# A nanobody against a YcfA family protein

The starting design is a 112-residue nanobody (VHH) set against a YcfA family protein from the Parcubacteria group, possibly a single domain of it. Every structure and binding verdict here comes from computation, not from experiment.

Target sequence: MSKFLSMPKLKSVSYNEFVRKLLKAGYLPIRKSKHTIYLNTKKQITIPISHKHKNDIPKGLLNKLIKEMRISREEFYNL

Starting nanobody: EVQLVESGGGLVQAGGSLRLSCVASGIDLEDYLMAWYRQPPGNERDWVATIDGDDTDYADSVKGRFTVSRDNAKNTLYLQMNSLEPEDTATYYCWDEKYIIWGQGTLVTVSS

Co-folded model of the target and the binder:
């Protein structure tokens, strides 16, 4: 299969929308000072999120965060 | 001084219903993302439901039986639980995204 046909375009999401997907993906929020830490104990992955819920995540940062979750872009958008 | 306080837990027979409440004080719940979690005895805390504005989402294990809602005038988040099963036995917690706080929890026990 061509990578071009199976890869969805990177579209930004808001910080709130990203958090919703983190919770659905089994991440547990932990209180921190300037960042909320989202912990997935089964995968041993930690994702820090700043409190910018009004704004869309910049696409470069979104791409990095999806890679840190160790899921495909398609998988992320289906969350 | 910001607090979330859960209530409405108790002992119920399988097939029964309960409505949980989470009353917020010191914050305004209106547009902020909130969630229900549950922790079965001896297990990790698991996600149950999310509400974000008009959008709701549910864990597969509770879809069709549980409904999350909120009443902004009362500053309260609700979880309506129907067709309860023994596997729903857990301490239920509410969580808010704005302040990243948890309530103290309310125990639900479902007997067979």
């Amino acid at each position: 299969m061509s990578k071009f046909l199976s890869m969805p375009k990177l579209k930004s999401v808001s910080y709130n929308e990203f958090v919703r997907k983190l919770l659905k993906a089994g991440y547990l929020p932990i209180r921190k000072s300037k960042h909320t830490i989202y912990l997935n104990t089964k995968k041993q992955i930690t994702i820090p999120i700043s409190h910018k819920h009004k704004n869309d995540i910049p696409k470069g940062l979104l791409n990095k965060l999806i890679k840190e979750m160790r899921i495909s872009r398609e998988e992320f958008y289906n969350l | 001084e910001v607090q979330l306080v859960e209530s409405g837990g108790g002992l119920v027979q399988a097939g029964g219903s309960l409505r949980l409440s989470c009353v917020a004080s010191g914050i305004d719940l209106e547009d902020y993302l909130m969630a229900w979690y549950r922790q079965p005895p001896g297990n990790e805390r698991d996600w149950v439901a999310t509400i974000d504005g008009d959008d709701t989402d549910y864990a597969d294990s509770v879809k069709g039986r549980f409904t999350v809602s909120r009443d902004n005038a009362k500053n309260t988040l609700y979880l309506q639980m129907n067709s309860l099963e023994p596997e729903d036995t857990a301490t239920y917690y509410c969580w808010d995204e704005k302040y990243i706080i948890w309530g103290q929890g309310t125990l639900v026990t479902v007997s067979s």

Numbering runs sequentially along each chain, with no antibody scheme.

The nanobody uses both its framework and its binding loops (CDRs). Framework residues Tyr37, Glu44, Arg45 and Trp102 cover the target's Tyr27 to Pro29 and Thr41. The binder's Leu33, Trp47, Asp52, Asp55 and Asp57 face a target helix bearing Arg20, Leu23 and Lys24. In CDR3, Trp95 rests on the target's Leu23 and Pro29, while Ile100 reaches toward a neighboring strand.

Each design is made from and compared with the template, the best design so far. Edited residues are always the binder's.

## CDR3 and CDR1

Problem: Design 1 puts serine in place of Tyr99, a CDR3 residue that only grazes the target's Arg31. What happens?

Solution: Predicted binding is about the same, and the template stays. Serine also grazes Arg31, so the ring probably contributes little. Elsewhere, the binder's Trp95 gains contact with the target's Tyr38, while its Asp57 loses a salt bridge to Lys24.

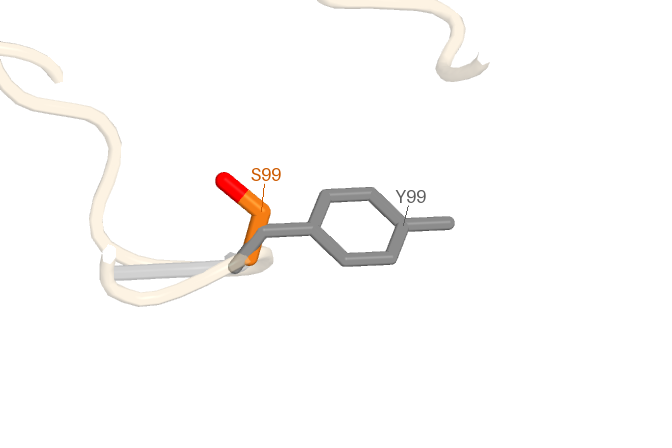
Serine in place of Tyr99, with old side chains gray, new ones orange and target residues blue in the close-ups, though none is near enough to draw here. In every panel, a dashed line is a polar contact in that particular model; the text goes by what most predictions agree on, which may be fewer bonds.

Problem: Design 2 has proline in place of Leu33, which lies in CDR1 against the target's Arg20. How does it fare?

Solution: It is inferior by the score and is dropped. No reliable binding pose emerges. Proline may reach too little of the helix or strain the backbone.

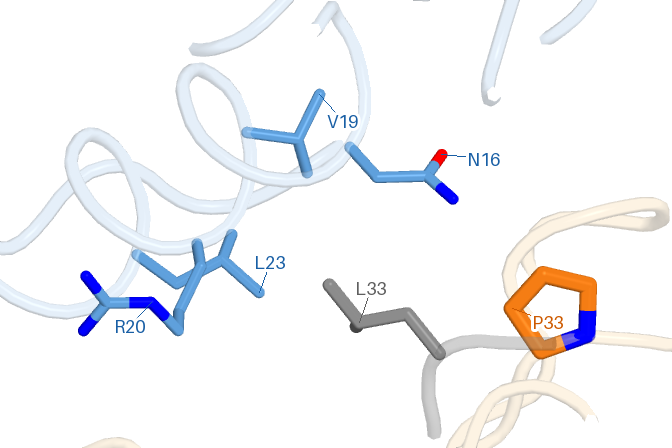
Proline in place of Leu33, with the target's Asn16, Val19, Arg20 and Leu23.

Problem: Design 3 puts glutamate in place of Lys98, a CDR3 residue brushing the target's His51. What does reversing the charge do?

Solution: Predicted binding is weaker, so lysine stays. The pose becomes uncertain, and the faint original contact does not explain why.

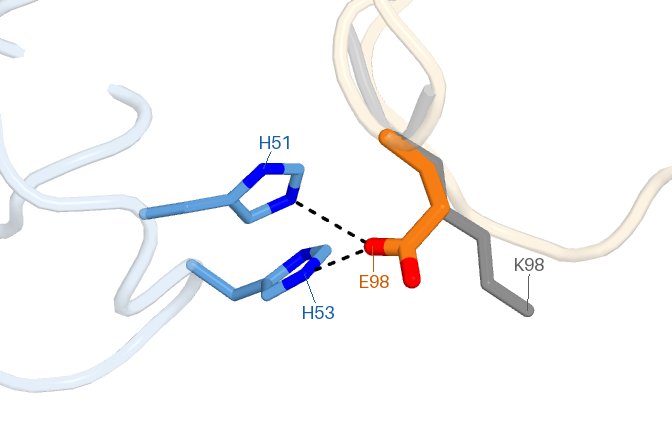
Glutamate in place of Lys98, with the target's His51 and His53.

## The helix bearing Arg20 and Lys24

Problem: Design 4 uses valine in place of Asp57, a CDR2 residue that contacts the target's Lys24 and forms a salt bridge with it. What follows?

Solution: The edit is predicted to be severely damaging and is discarded. The model cannot place the binder with confidence. Valine cannot pair with lysine's positive charge, a likely cause.

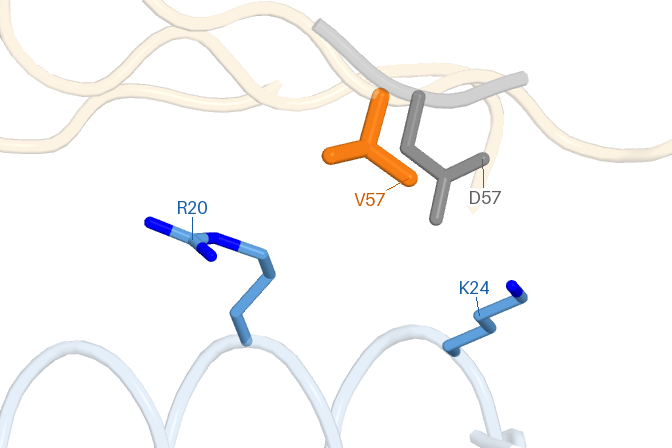
Valine in place of Asp57, with the target's Arg20 and Lys24.

Problem: Design 5 sets glutamate in place of Leu33, next to the target's Arg20. How does an acid do here?

Solution: Predicted binding is far weaker, with no dependable pose, and leucine stays. Despite the nearby positive charge, this position probably needs nonpolar contact, such as with the carbon stem of arginine.

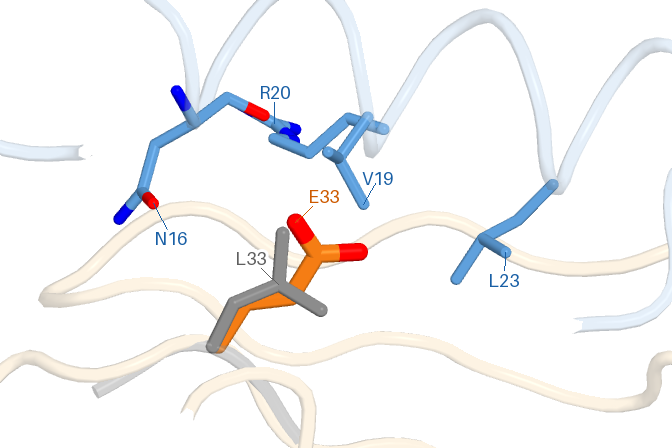
Glutamate in place of Leu33, laid onto the template's pose, with the target's Asn16, Val19, Arg20 and Leu23.

Problem: Design 6 combines tyrosine in place of Leu33 with glutamine in place of Asp57. The old residues meet the target's Arg20 and Lys24, respectively. What is the result?

Solution: The pair is far inferior by the score and is set aside. Its placement is unresolved. Added bulk, lost charge or both could be responsible.

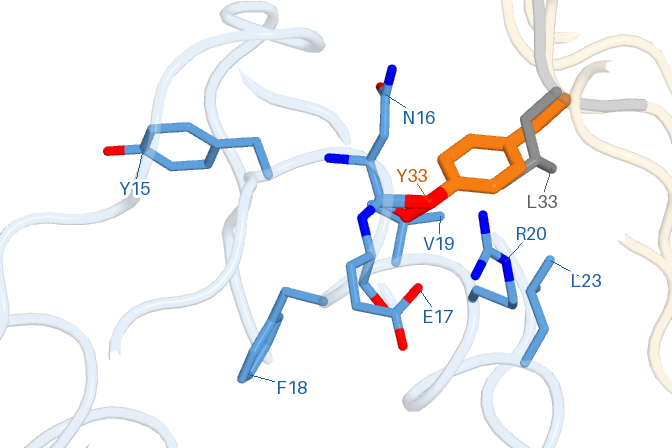
Tyrosine in place of Leu33, with target residues including Asn16, Val19, Arg20 and Leu23.

Problem: Design 7 has alanine in place of Leu33 and, in CDR2, glutamate in place of Asp52. Both old residues lean on the target's Arg20. How does it compare?

Solution: Predicted binding is much weaker, and neither edit is kept. No trustworthy pose appears. Alanine may leave a gap and glutamate may overreach, but their effects cannot be separated.

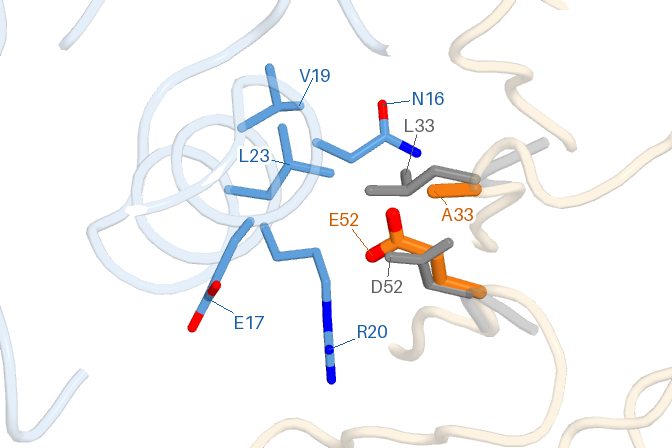
Alanine in place of Leu33 and glutamate in place of Asp52, laid onto the template's pose, with target residues including Asn16, Val19 and Arg20.

## CDR3 beside Asn16 and Val19

Problem: Design 8 puts lysine in place of Glu97, which only skims the target's Asn16, Val19, His51 and His53. What changes?

Solution: This edit is predicted to be damaging, so the template stands. The pose is uncertain. A long, positive side chain may be unwelcome on a target already rich in lysine and arginine.

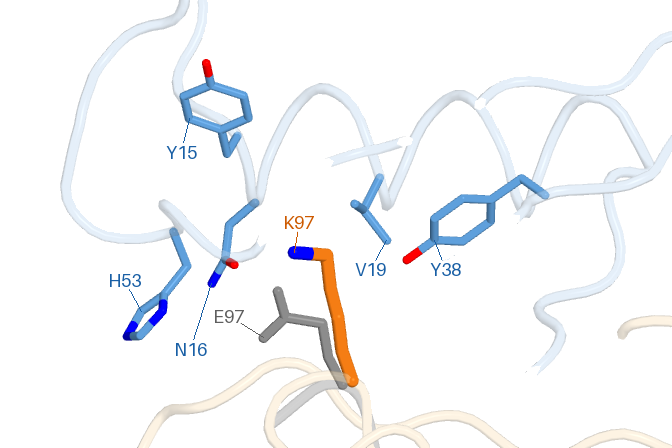
Lysine in place of Glu97, laid onto the template's pose, with target residues including Asn16, Val19 and His53.

Problem: Design 9 puts histidine in place of Glu97, with the same faint contacts at stake. What changes?

Solution: Predicted binding is stronger, and this design becomes the template. His97 hydrogen bonds to the target's Asn16 and nestles against Asn16, Val19 and His53. A compact, mostly neutral ring with polar nitrogens seems to fit this partly polar patch better than either flexible, charged chain.

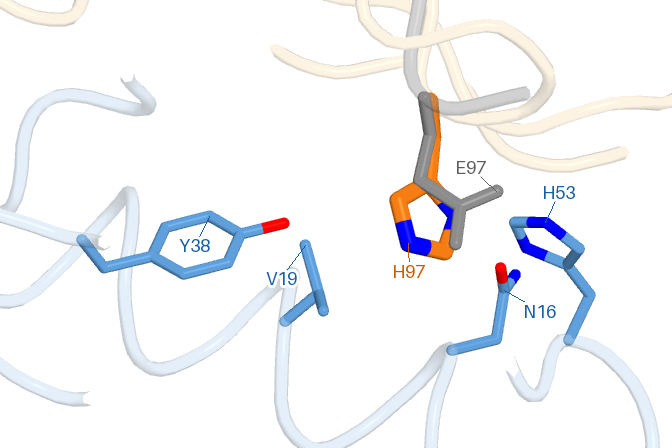
Histidine in place of Glu97, with the target's Asn16, Val19, Tyr38 and His53.

## Around Arg20 and Thr36

Problem: Design 10 has tyrosine in place of Leu33, which in the new template touches the target's Asn16, Val19 and Arg20. How does it fare?

Solution: By the score it is far inferior, and it is dropped. There is no settled pose. Tyrosine is unfavorable even without an edit at 57, probably because its ring crowds the helix.

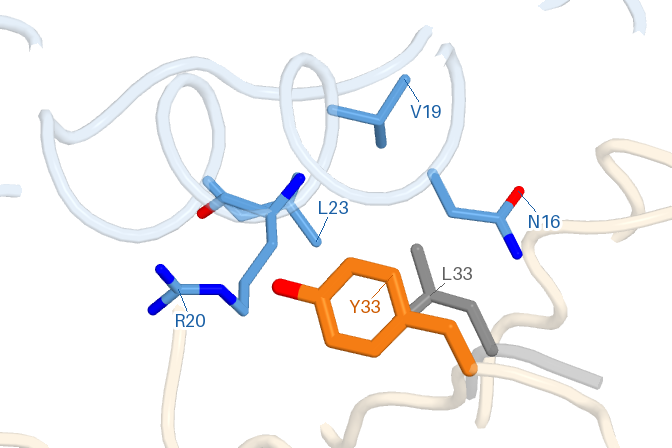
Tyrosine in place of Leu33, with the target's Asn16, Val19, Arg20 and Leu23.

Problem: Design 11 puts proline in place of Leu33, against those same three target residues, now with His97 present. What happens?

Solution: The edit is predicted to be severely damaging, and leucine remains. The pose is again unreliable, suggesting that proline suits this position in neither template.

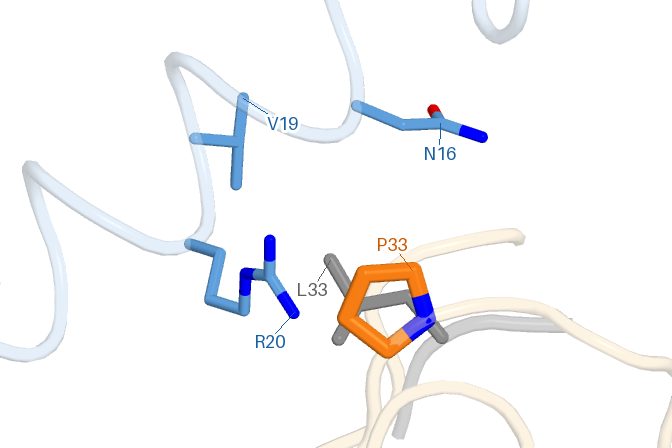
Proline in place of Leu33, with the target's Asn16, Val19 and Arg20.

Problem: Design 12 uses glutamate in place of Asp55, a CDR2 residue salt-bridged to the target's Arg20. What does the extra length do?

Solution: It is predicted to be tolerated, with no clear gain, so the template is unchanged. Glu55 makes the same salt bridge, perhaps because arginine is flexible enough to meet either acid.

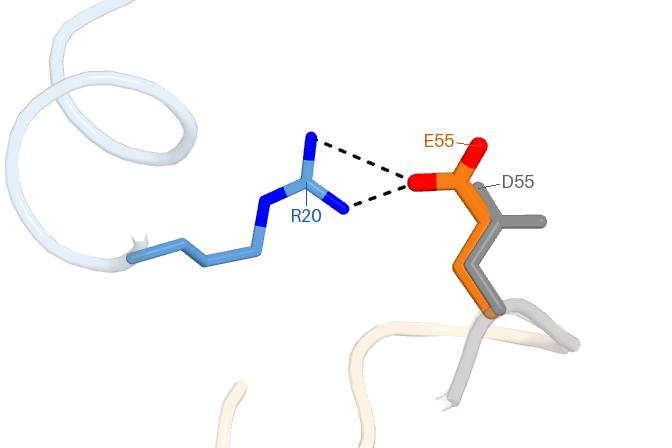
Glutamate in place of Asp55, with the target's Arg20.

Problem: Design 13 pairs glutamate in place of Asp52 with methionine in place of Ile100. Asp52 now hydrogen bonds to the target's Asn16 and lies against Arg20 in a salt bridge, while Ile100 touches Thr36 and His51. What is the result?

Solution: Predicted binding is weaker, and both edits are discarded. Glu52 keeps aspartate's contacts, whereas Met100 holds Thr36 but loses His51. That loss may matter, though neither edit is tested alone.

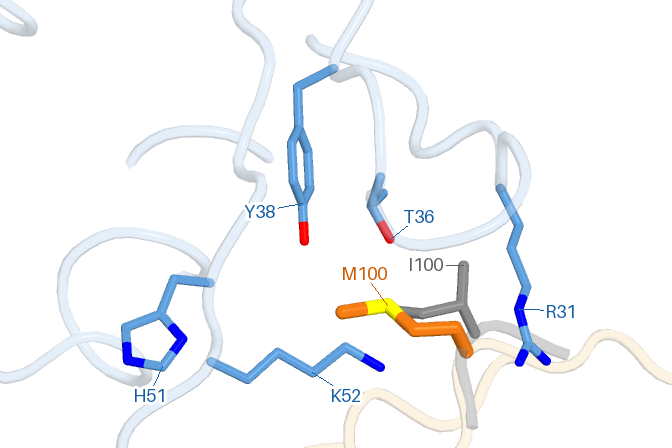
Methionine in place of Ile100, with target residues including Arg31, Thr36 and His51.

Problem: Design 14 has valine in place of Leu33, which spans the target's Asn16, Val19 and Arg20. How does it compare?

Solution: It is inferior by the score and is not kept. Val33 reaches only Asn16, and the binder's Asp52 loses its hydrogen bond to that residue. Valine appears too short to fill the space.

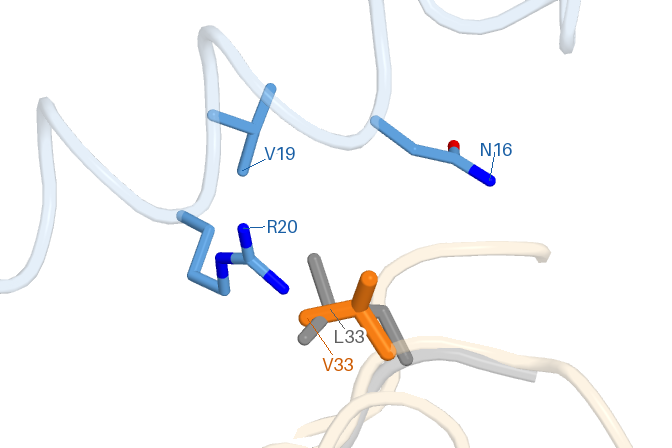
Valine in place of Leu33, with the target's Asn16, Val19 and Arg20.

Problem: Design 15 sets serine in place of Ile100, which rests on the target's Thr36 and His51. What follows?

Solution: The edit is predicted to be advantageous and enters the template. Ser100 keeps both contacts, adds Arg31 and hydrogen bonds to Thr36. The binder's Trp95 also gains contact with the target's Val19. A small hydroxyl side chain probably suits these polar neighbors better than a larger nonpolar one.

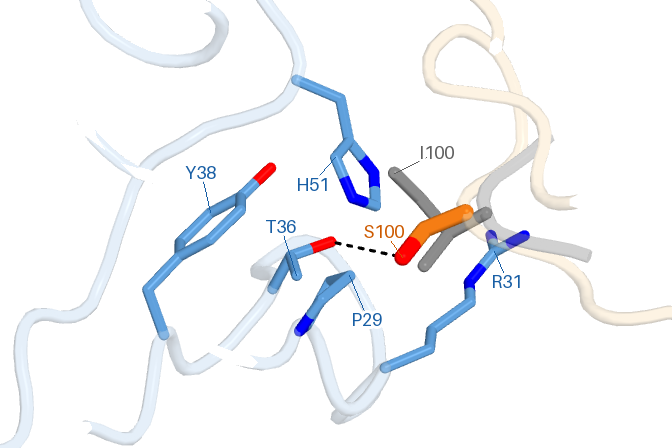
Serine in place of Ile100, with target residues including Arg31, Thr36 and His51.

Problem: Design 16 combines methionine in place of Leu33 with glutamine in place of Asp55. In this template, Leu33 touches the target's Val19 and Arg20, while Asp55 has no consistent partner. What happens?

Solution: The design is superior by the score, and both edits carry forward. Met33 spans Asn16, Val19 and Arg20, and Gln55 lies against Arg20 and hydrogen bonds to it. The binder's Asp57 gains a salt bridge to Arg20, while its Trp95 loses Val19. Methionine may mold to the helix and glutamine may help position the arginine, but neither can be credited alone.

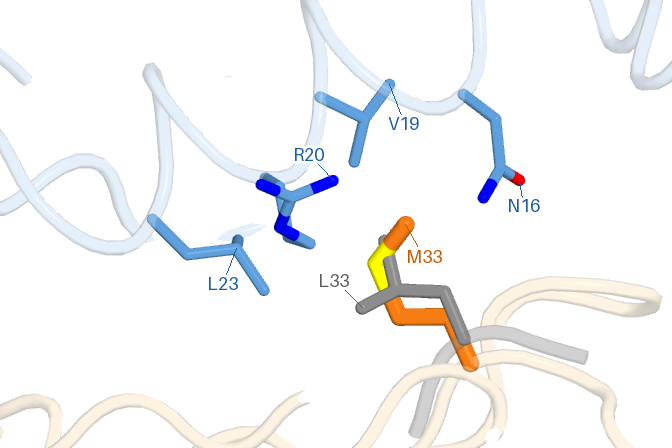
Methionine in place of Leu33, with the target's Asn16, Val19, Arg20 and Leu23.

## The whole interface

Design 16 is the best overall, carrying Met33, Gln55, His97 and Ser100. Its predicted binding is far stronger than the starting design's, and its interface is modelled with confidence.

Final nanobody: EVQLVESGGGLVQAGGSLRLSCVASGIDLEDYMMAWYRQPPGNERDWVATIDGDQTDYADSVKGRFTVSRDNAKNTLYLQMNSLEPEDTATYYCWDHKYSIWGQGTLVTVSS

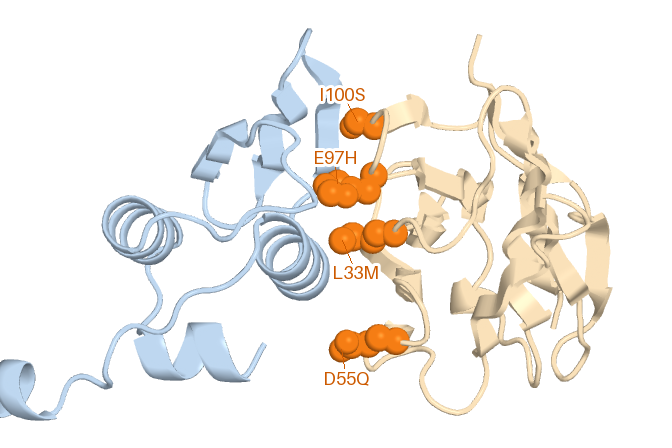
The final complex, with the target pale blue, the binder pale orange and side chains that differ from the start as orange spheres.

The predictions favor a flexible nonpolar side chain, leucine or methionine, at binder position 33 against the target's Val19 and Arg20. Polar residues surround it: Asp52 pairs with Arg20, Asp57 with Arg20 and Lys24, and position 55 accepts either acid or, alongside Met33, glutamine. In CDR3, they favor histidine at 97 and serine at 100, which hydrogen bond to the target's Asn16 and Thr36.

The binder's Tyr37, Trp47, Trp95 and Trp102 supply aromatic packing over the target's Leu23, Leu28 and Pro29, although no design tests replacing them. The predictions advise against proline, glutamate, tyrosine or short side chains at 33, losing the acid at 57, lysine at 97 and glutamate at 98.